# A nanobody against an S8 family serine peptidase

The target was an S8 family serine peptidase from Enterobacteriaceae, possibly a single domain of the protein.

Target sequence: MKIITLFMIFFLTSCTTHNEQKTYENTERVIVTYSEGSKSIILADASRAGLPVVYEMNNMNIVVLSIPEKNVEQVIKRLESLDGVLGVQKDRKEVSLQ

Starting nanobody (VHH) sequence: QVQLVESGGGLVQAGGSLRLSCAASGRTSSIYIMGWFRQAPGKERESVAAINIKTGKAHYADSVKGRFTISRDNSKNTVYLQMNSLKPEDTAVYYCAALVLGRYSGRPFSEYWGQGTQVTVSS

Co-folded model of the target and the binder:
């Protein structure tokens, strides 16, 4: 009975809103743009360093990594040295929409 | 918030040359990569060349290495694609693209595209 299910959902809407993602450490997102055929080199480096991949756009040859803030400059320099990396840029957490 | 306008396309004989331009306007200060893509009829859009606006580092598709050169003029917010030794298989609509840093919809960047310019290489 679909009507009964809707009433159960209605009662749950007044529960806690403690569902926003909490940041338990400071991280930076870093945009890595790579040449065709070089994605695996970047992914292997990220895997060895325990850096999550948080976004990919293969048709533009982009991968985005999450990096602890305290390590971010060291990791950027390492990534820039990898074969096939076109550029490494910090992701800005906010952009003015003026 | 970024507009891209391509120019320089046309009809050219095989072995000839063309120079494409892409002028960026609007909020150009956050552009970090610009590049060229192409799409031939019945084919998927493919990457041709890209340049890091800050460093000048460039990358090319294997099919165009040694024939095409991407360059920048940051004072004009413009990138160029010099296409030499053109072949009939280079016939396509060429699109300029820009990557702009920042999040709008949970993404770390936005991509902007030009309208495209036709390049036709006859035998």
């Amino acid at each position: 009975m679909k009507i009964i299910t809707l009433f159960m959902i209605f009662f749950l809407t007044s529960c806690t809103t403690h569902n926003e993602q909490k940041t338990y450490e400071n991280t930076e997102r870093v945009i890595v743009t790579y040449s065709e055929g070089s994605k695996s080199i970047i992914l292997a480096d990220a895997s060895r360093a325990g850096l999550p991949v948080v976004y990919e756009m293969n048709n533009m040859n982009i991968v985005v990594l999450s990096i602890p803030e305290k390590n971010v400059e060291q990791v950027i320099k390492r990534l820039e040295s990898l074969d096939g990396v076109l550029g490494v840029q910090k992701d800005r957490k906010e952009v003015s929409l003026q | 918030q970024v507009q891209l306008v391509e120019s320089g396309g046309g009809l050219v004989q095989a072995g000839g040359s063309l120079r494409l331009s892409c002028a960026a306007s609007g909020r150009t200060s956050s552009i970090y990569i610009m590049g060229w893509f192409r799409q031939a009829p019945g084919k998927e859009r493919e990457s041709v060349a890209a340049i890091n606006i800050k460093t000048g580092k460039a990358h090319y598709a294997d099919s165009v290495k040694g024939r095409f050169t991407i360059s920048r003029d940051n004072s004009k917010n413009t990138v160029y694609l010099q296409m030499n030794s053109l072949k009939p298989e280079d016939t396509a609509v060429y699109y300029c693209a820009a990557l702009v840093l920042g999040r709008y919809s949970g993404r770390p960047f936005s991509e902007y595209w030009g309208q495209g310019t036709q390049v036709t290489v006859s035998s």

The site lay mainly on the target's strands and loops. Hydrophobic I31, Y55, M57, M60, I62 and V64 met the binder's CDR3, with some framework contact at M60. Target T33, S35, L86 and Q89 faced CDR1 and CDR2, and target D91 formed a salt bridge with binder R103. Residues are numbered sequentially along each chain, not by an antibody scheme.

All structures and binding effects described here came from computation rather than experiment. Each round altered the best design so far, called the reference.

## Round 1: A50->Y and F109->W

Binder A50, in CDR2, grazed target L86, while F109, in CDR3, rested against target Y55, M57 and I62. The variant with A50->Y and F109->W was predicted to bind less tightly than the reference. It could not be placed reliably on the target, and both substitutions were dropped. Each added bulk, so crowding was plausible, but neither could be blamed individually.

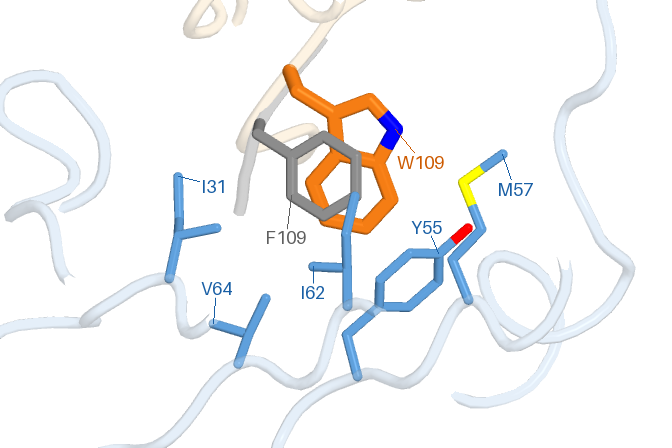
F109->W beside target I31, Y55, M57, I62 and V64, with the old side chain gray, the new one orange and target residues blue. The close-ups each come from a single predicted structure, whose polar contacts are dashed; the description keeps to bonds found in a majority of the models.

## Round 2: R27->H and K57->W

Binder R27, in CDR1, had no steady contact. K57, in CDR2, hydrogen-bonded to the backbone of target V85 and lay against L86. With R27->H and K57->W, the predicted outcome for binding was a decline. No dependable binding geometry emerged, and the pair was discarded. Tryptophan may have been unable to reach the backbone as flexible lysine did, although the two substitutions were not separated.

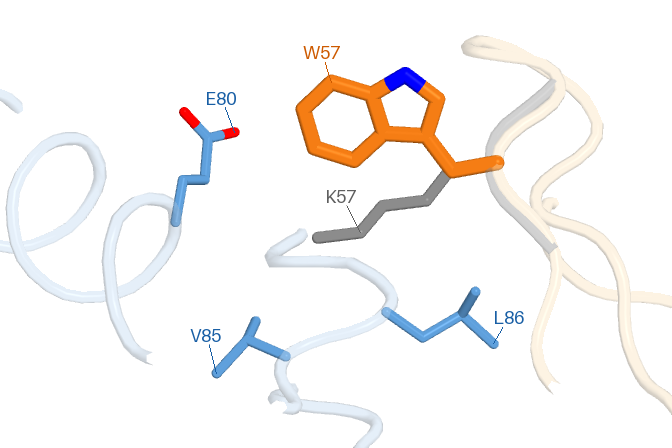
K57->W near target E80, V85 and L86, with the variant laid onto the earlier design's pose.

## Round 3: F109->V

The ring of binder F109 lay on target Y55, M57 and I62. For F109->V, the computed verdict was favorable. Valine kept M57 and I62 and exchanged Y55 for I31, while binder P108 lost contact with target D91. A compact, branched side chain probably fitted this hydrophobic surface better than a ring. The variant became the reference.

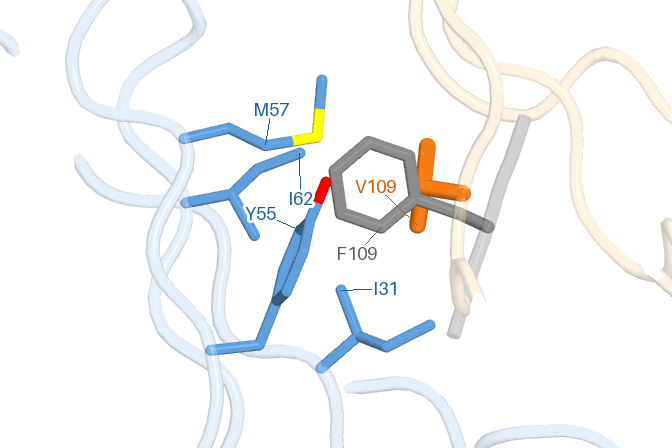
F109->V among target I31, Y55, M57 and I62.

## Round 4: H59->W and Y104->E

Binder H59, in CDR2, contacted target S35 and L86, and Y104, in CDR3, only brushed target E94. The variant with H59->W and Y104->E was expected to bind about as tightly as the reference. Tryptophan retained both neighbors and reached target E36, while glutamate found no lasting partner. The added contact brought no evident gain, and the reference stood.

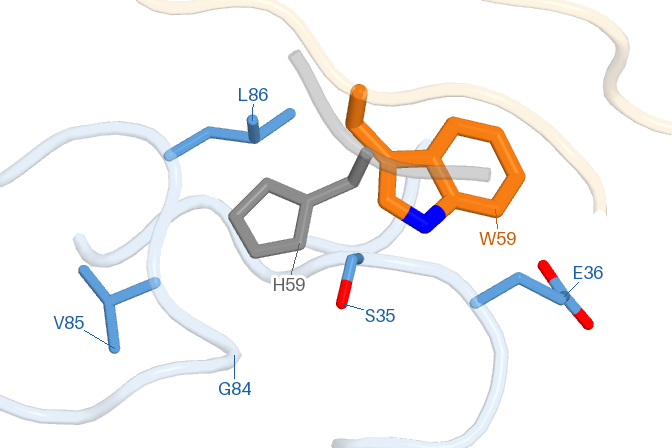
H59->W beside target S35, E36, G84, V85 and L86.

## Round 5: Y104->E

Y104->E was then made alone, replacing the binder tyrosine that skimmed target E94. Predicted binding was essentially unchanged. Glutamate again made no steady contact, suggesting that this position contributed little and that H59->W had also been roughly neutral. The substitution was not kept.

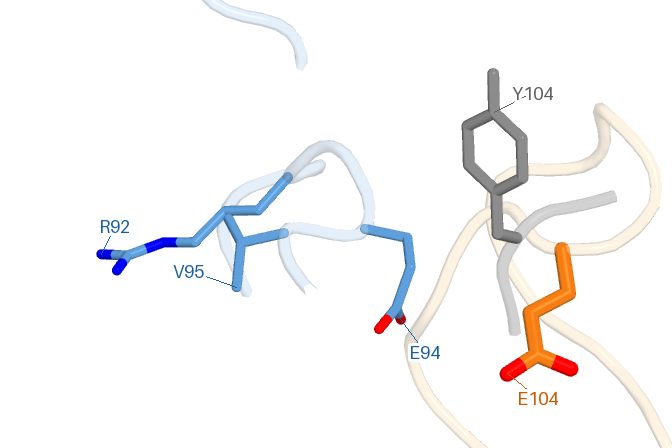
Y104->E near target R92, E94 and V95.

## Round 6: Y32->N

In the reference, binder Y32 of CDR1 made only light contact with target I31, T33 and I62. For Y32->N, the modelled verdict was neutral. Asparagine grazed target Q89, and binder V109 lost contact with target I31. The aromatic ring apparently supplied little in this setting, though tyrosine was retained.

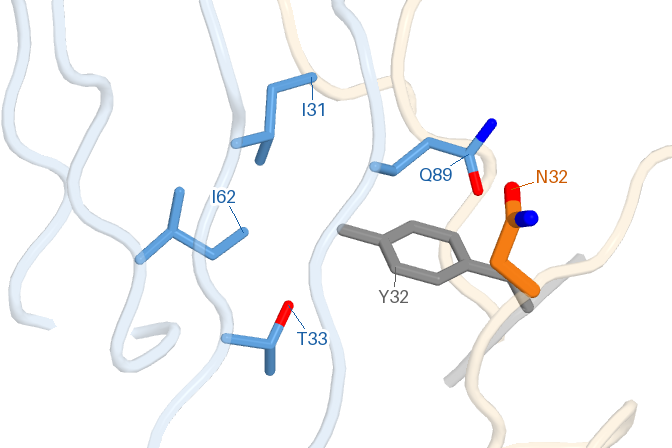
Y32->N with target I31, T33, I62 and Q89.

## Round 7: L99->Q

Binder L99, in CDR3, sat against target M60 and I62. The L99->Q variant was predicted to bind about as well as the reference. Glutamine preserved those contacts and added hydrogen bonds to target T33 and the M60 backbone. A polar group must shed water to form such bonds, a cost that may have cancelled their benefit. Leucine stayed.

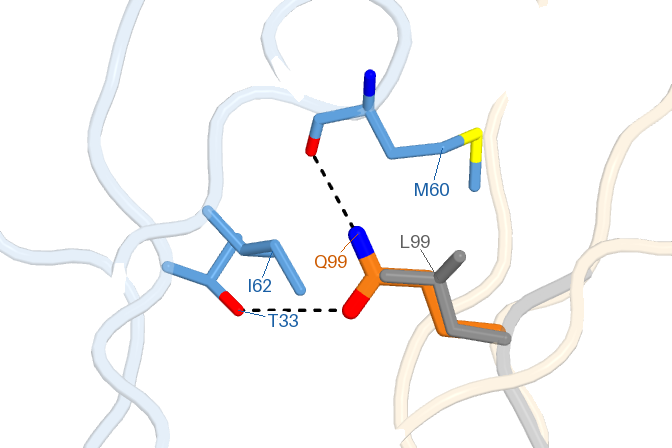
L99->Q beside target T33, M60 and I62.

## Round 8: E111->Q

Binder E111, in CDR3, touched target M57 and M60 and hydrogen-bonded to N59. E111->Q brought a predicted improvement in binding. Glutamine kept only the M60 contact. Binder R107 and P108 gained contact with target M57, while framework W113 lost M60. Removing a charge beside the methionines may have eased burial and let the loop settle, outweighing the lost hydrogen bond. This variant became the reference.

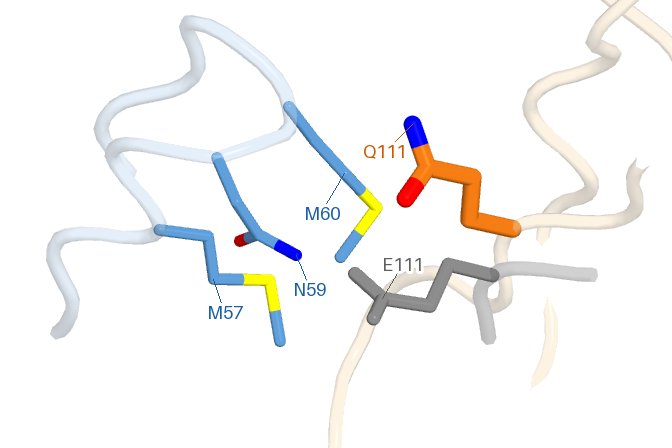
E111->Q near target M57, N59 and M60.

## Round 9: N52->Y

Binder N52, in CDR2, hydrogen-bonded to the backbone of target L86. The computed verdict on N52->Y was unfavorable. Tyrosine gave up that bond to lie against target G87 and bond with Q89. In CDR3, V109 gained target M57, but R103 lost its salt bridge to D91, R107 lost M57 and P108 lost I31. The short amide probably suited the backbone better than a ring whose effects spread across the interface. N52 was retained.

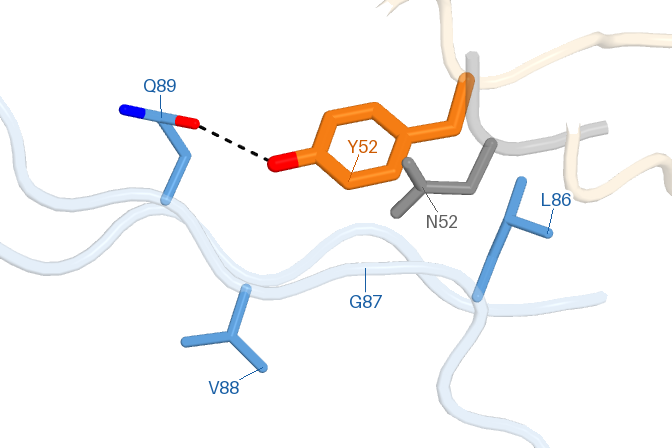
N52->Y beside target L86, G87, V88 and Q89.

## Round 10: V109->L

Binder V109 now nestled against target I31, M60 and I62. The V109->L variant was expected to bind less tightly than the reference. Leucine kept I31 and I62 but lost M60, the binder shifted on the target, and the bridge from binder R103 to target D91 broke. Together with round 3, this suggested that hydrophobicity alone was insufficient and that the space favored valine's smaller shape. Valine remained.

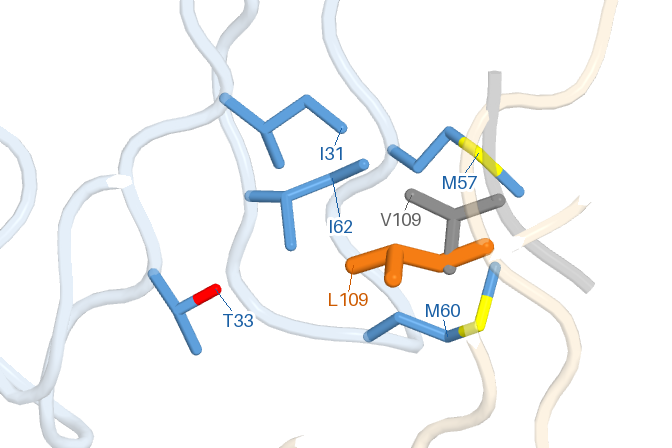
V109->L among target I31, T33, M57, M60 and I62.

## Round 11: I33->T

Binder I33, in CDR1, leaned on target T33 and L86. After I33->T, predicted binding declined steeply, and the variant had no trustworthy placement on the target. Threonine is branched like isoleucine but smaller and polar, so it probably removed important hydrophobic contact with L86. The substitution was rejected.

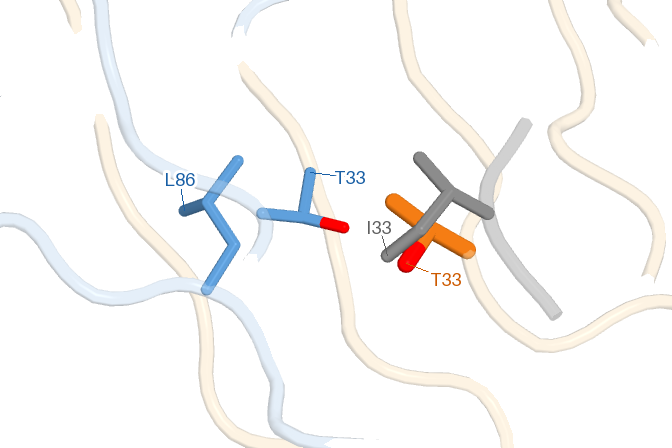
I33->T next to target T33 and L86.

## Round 12: A50->M and L101->R

Binder A50 lightly touched target L86, and L101, in CDR3, rested on target Q89. For A50->M with L101->R, the modelled verdict was unfavorable. Methionine still only grazed L86, and arginine made glancing contact with target I31, Q89 and K90. Binder K57 lost a hydrogen bond to the target E80 backbone, R103 lost its bridge to D91, and R107 lost M57. A positive charge near K90 may have been unwelcome, but the extra bulk at binder position 50 could also have mattered. Neither substitution was kept.

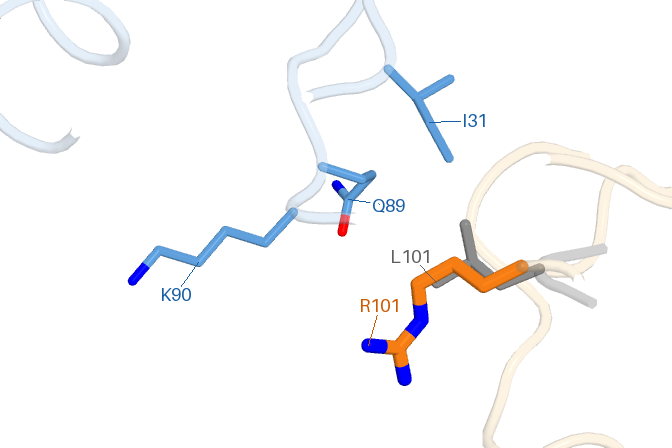
L101->R near target I31, Q89 and K90.

## Round 13: S30->G and R107->P

Binder S30, in CDR1, had no stable target contact, while R107, in CDR3, lay against target M57. The variant with S30->G and R107->P was predicted to bind more tightly than the reference. Glycine made no steady contact either, proline only skimmed M57, and the salt bridge from binder R103 to target D91 disappeared. These contacts did not explain the gain. Proline may have stiffened CDR3, or glycine relaxed CDR1, and both were carried forward.

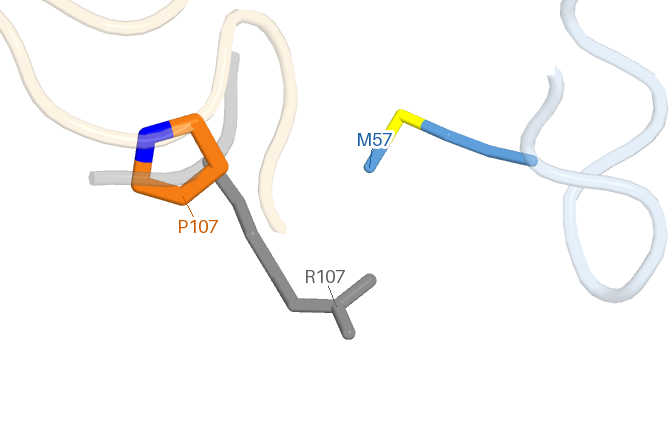
R107->P beside target M57.

## Round 14: K54->E

Binder K54, in CDR2, made only marginal contact with target Q89. With K54->E, the computed outcome for binding was an improvement. Glutamate hydrogen-bonded to Q89, although binder K57 lost contact with target L86. A carboxylate can accept a hydrogen bond from a glutamine amide, which lysine cannot, and this probably contributed. The variant became the reference.

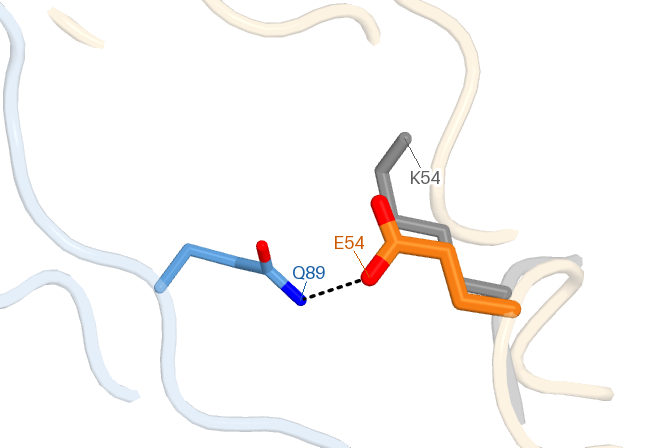
K54->E with target Q89.

## Round 15: P108->Q

Binder P108, in CDR3, was seated among target I31, Y55, M57 and V64. The predicted verdict on P108->Q was strongly unfavorable, and no convincing complex could be modelled. Proline likely both filled this hydrophobic patch and constrained the loop, roles that flexible, polar glutamine would serve poorly. P108 was retained.

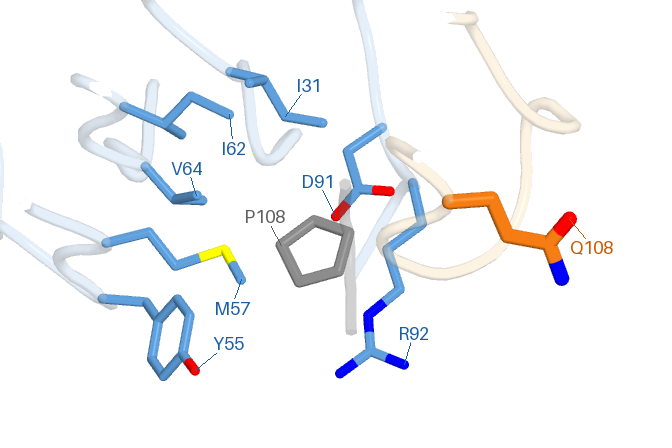
P108->Q near target I31, Y55, M57, I62, V64, D91 and R92.

## Round 16: L99->K

Binder L99 by now contacted only target M60. The L99->K variant was expected to bind more tightly than the reference. Lysine lay along target T33 and M60 and hydrogen-bonded to the M60 backbone, while binder H59 lost contact with target L86. Its long hydrocarbon stem and terminal amine may have suited this mixed surface. Glutamine had also bonded to that backbone without gain in round 7, so the bond alone was an incomplete explanation, and the intervening substitutions may have mattered. L99->K was kept.

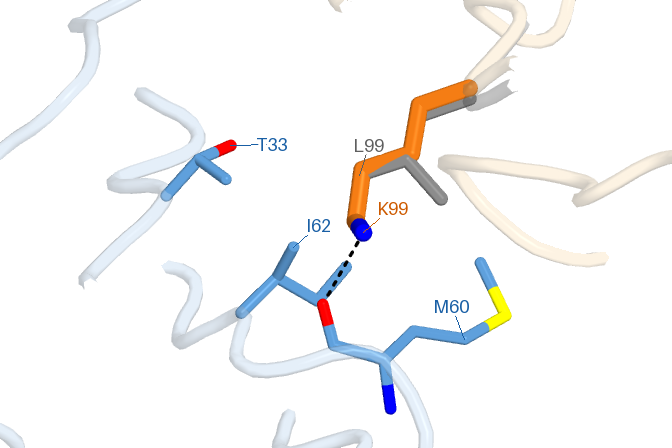
L99->K beside target T33, M60 and I62.

## The resulting design

The best design carried S30->G, K54->E, L99->K, R107->P, F109->V and E111->Q. It was predicted to bind far better than the starting nanobody, and its interface was modelled with confidence.

Final sequence: QVQLVESGGGLVQAGGSLRLSCAASGRTSGIYIMGWFRQAPGKERESVAAINIETGKAHYADSVKGRFTISRDNSKNTVYLQMNSLKPEDTAVYYCAAKVLGRYSGPPVSQYWGQGTQVTVSS

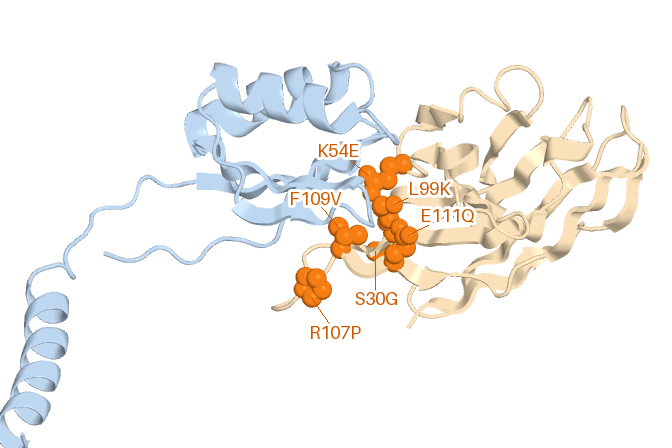
The whole final complex, with the target pale blue, the binder pale orange and side chains that differ from the start as orange spheres.

## What the target wanted from a binder

The predictions favored compact hydrophobic side chains at the core: binder P108 against target I31, Y55, M57 and V64, V109 against target I31, M60 and I62, and I33 against target T33 and L86. Near target M60, they favored neutral glutamine over glutamate at binder position 111, and lysine at 99.

Around this core, the preferred design placed hydrogen-bonding groups. Binder N52 met the target L86 backbone, E54 met Q89, and K57 reached the E80 and V85 backbones. Binder Y32 bonded to target T33 and the G106 backbone to target R92, though position 32 had earlier tolerated asparagine. Binder positions 59 and 104 also appeared permissive, and the salt bridge to target D91 was dispensable.

The predictions argued most strongly against polar replacements at binder positions 33 and 108, and also against a ring at 52 or side chains larger than valine at 109. Enlarging 50, placing tryptophan at 57 and adding a positive charge at 101 were suspect, but each was tested only alongside another substitution.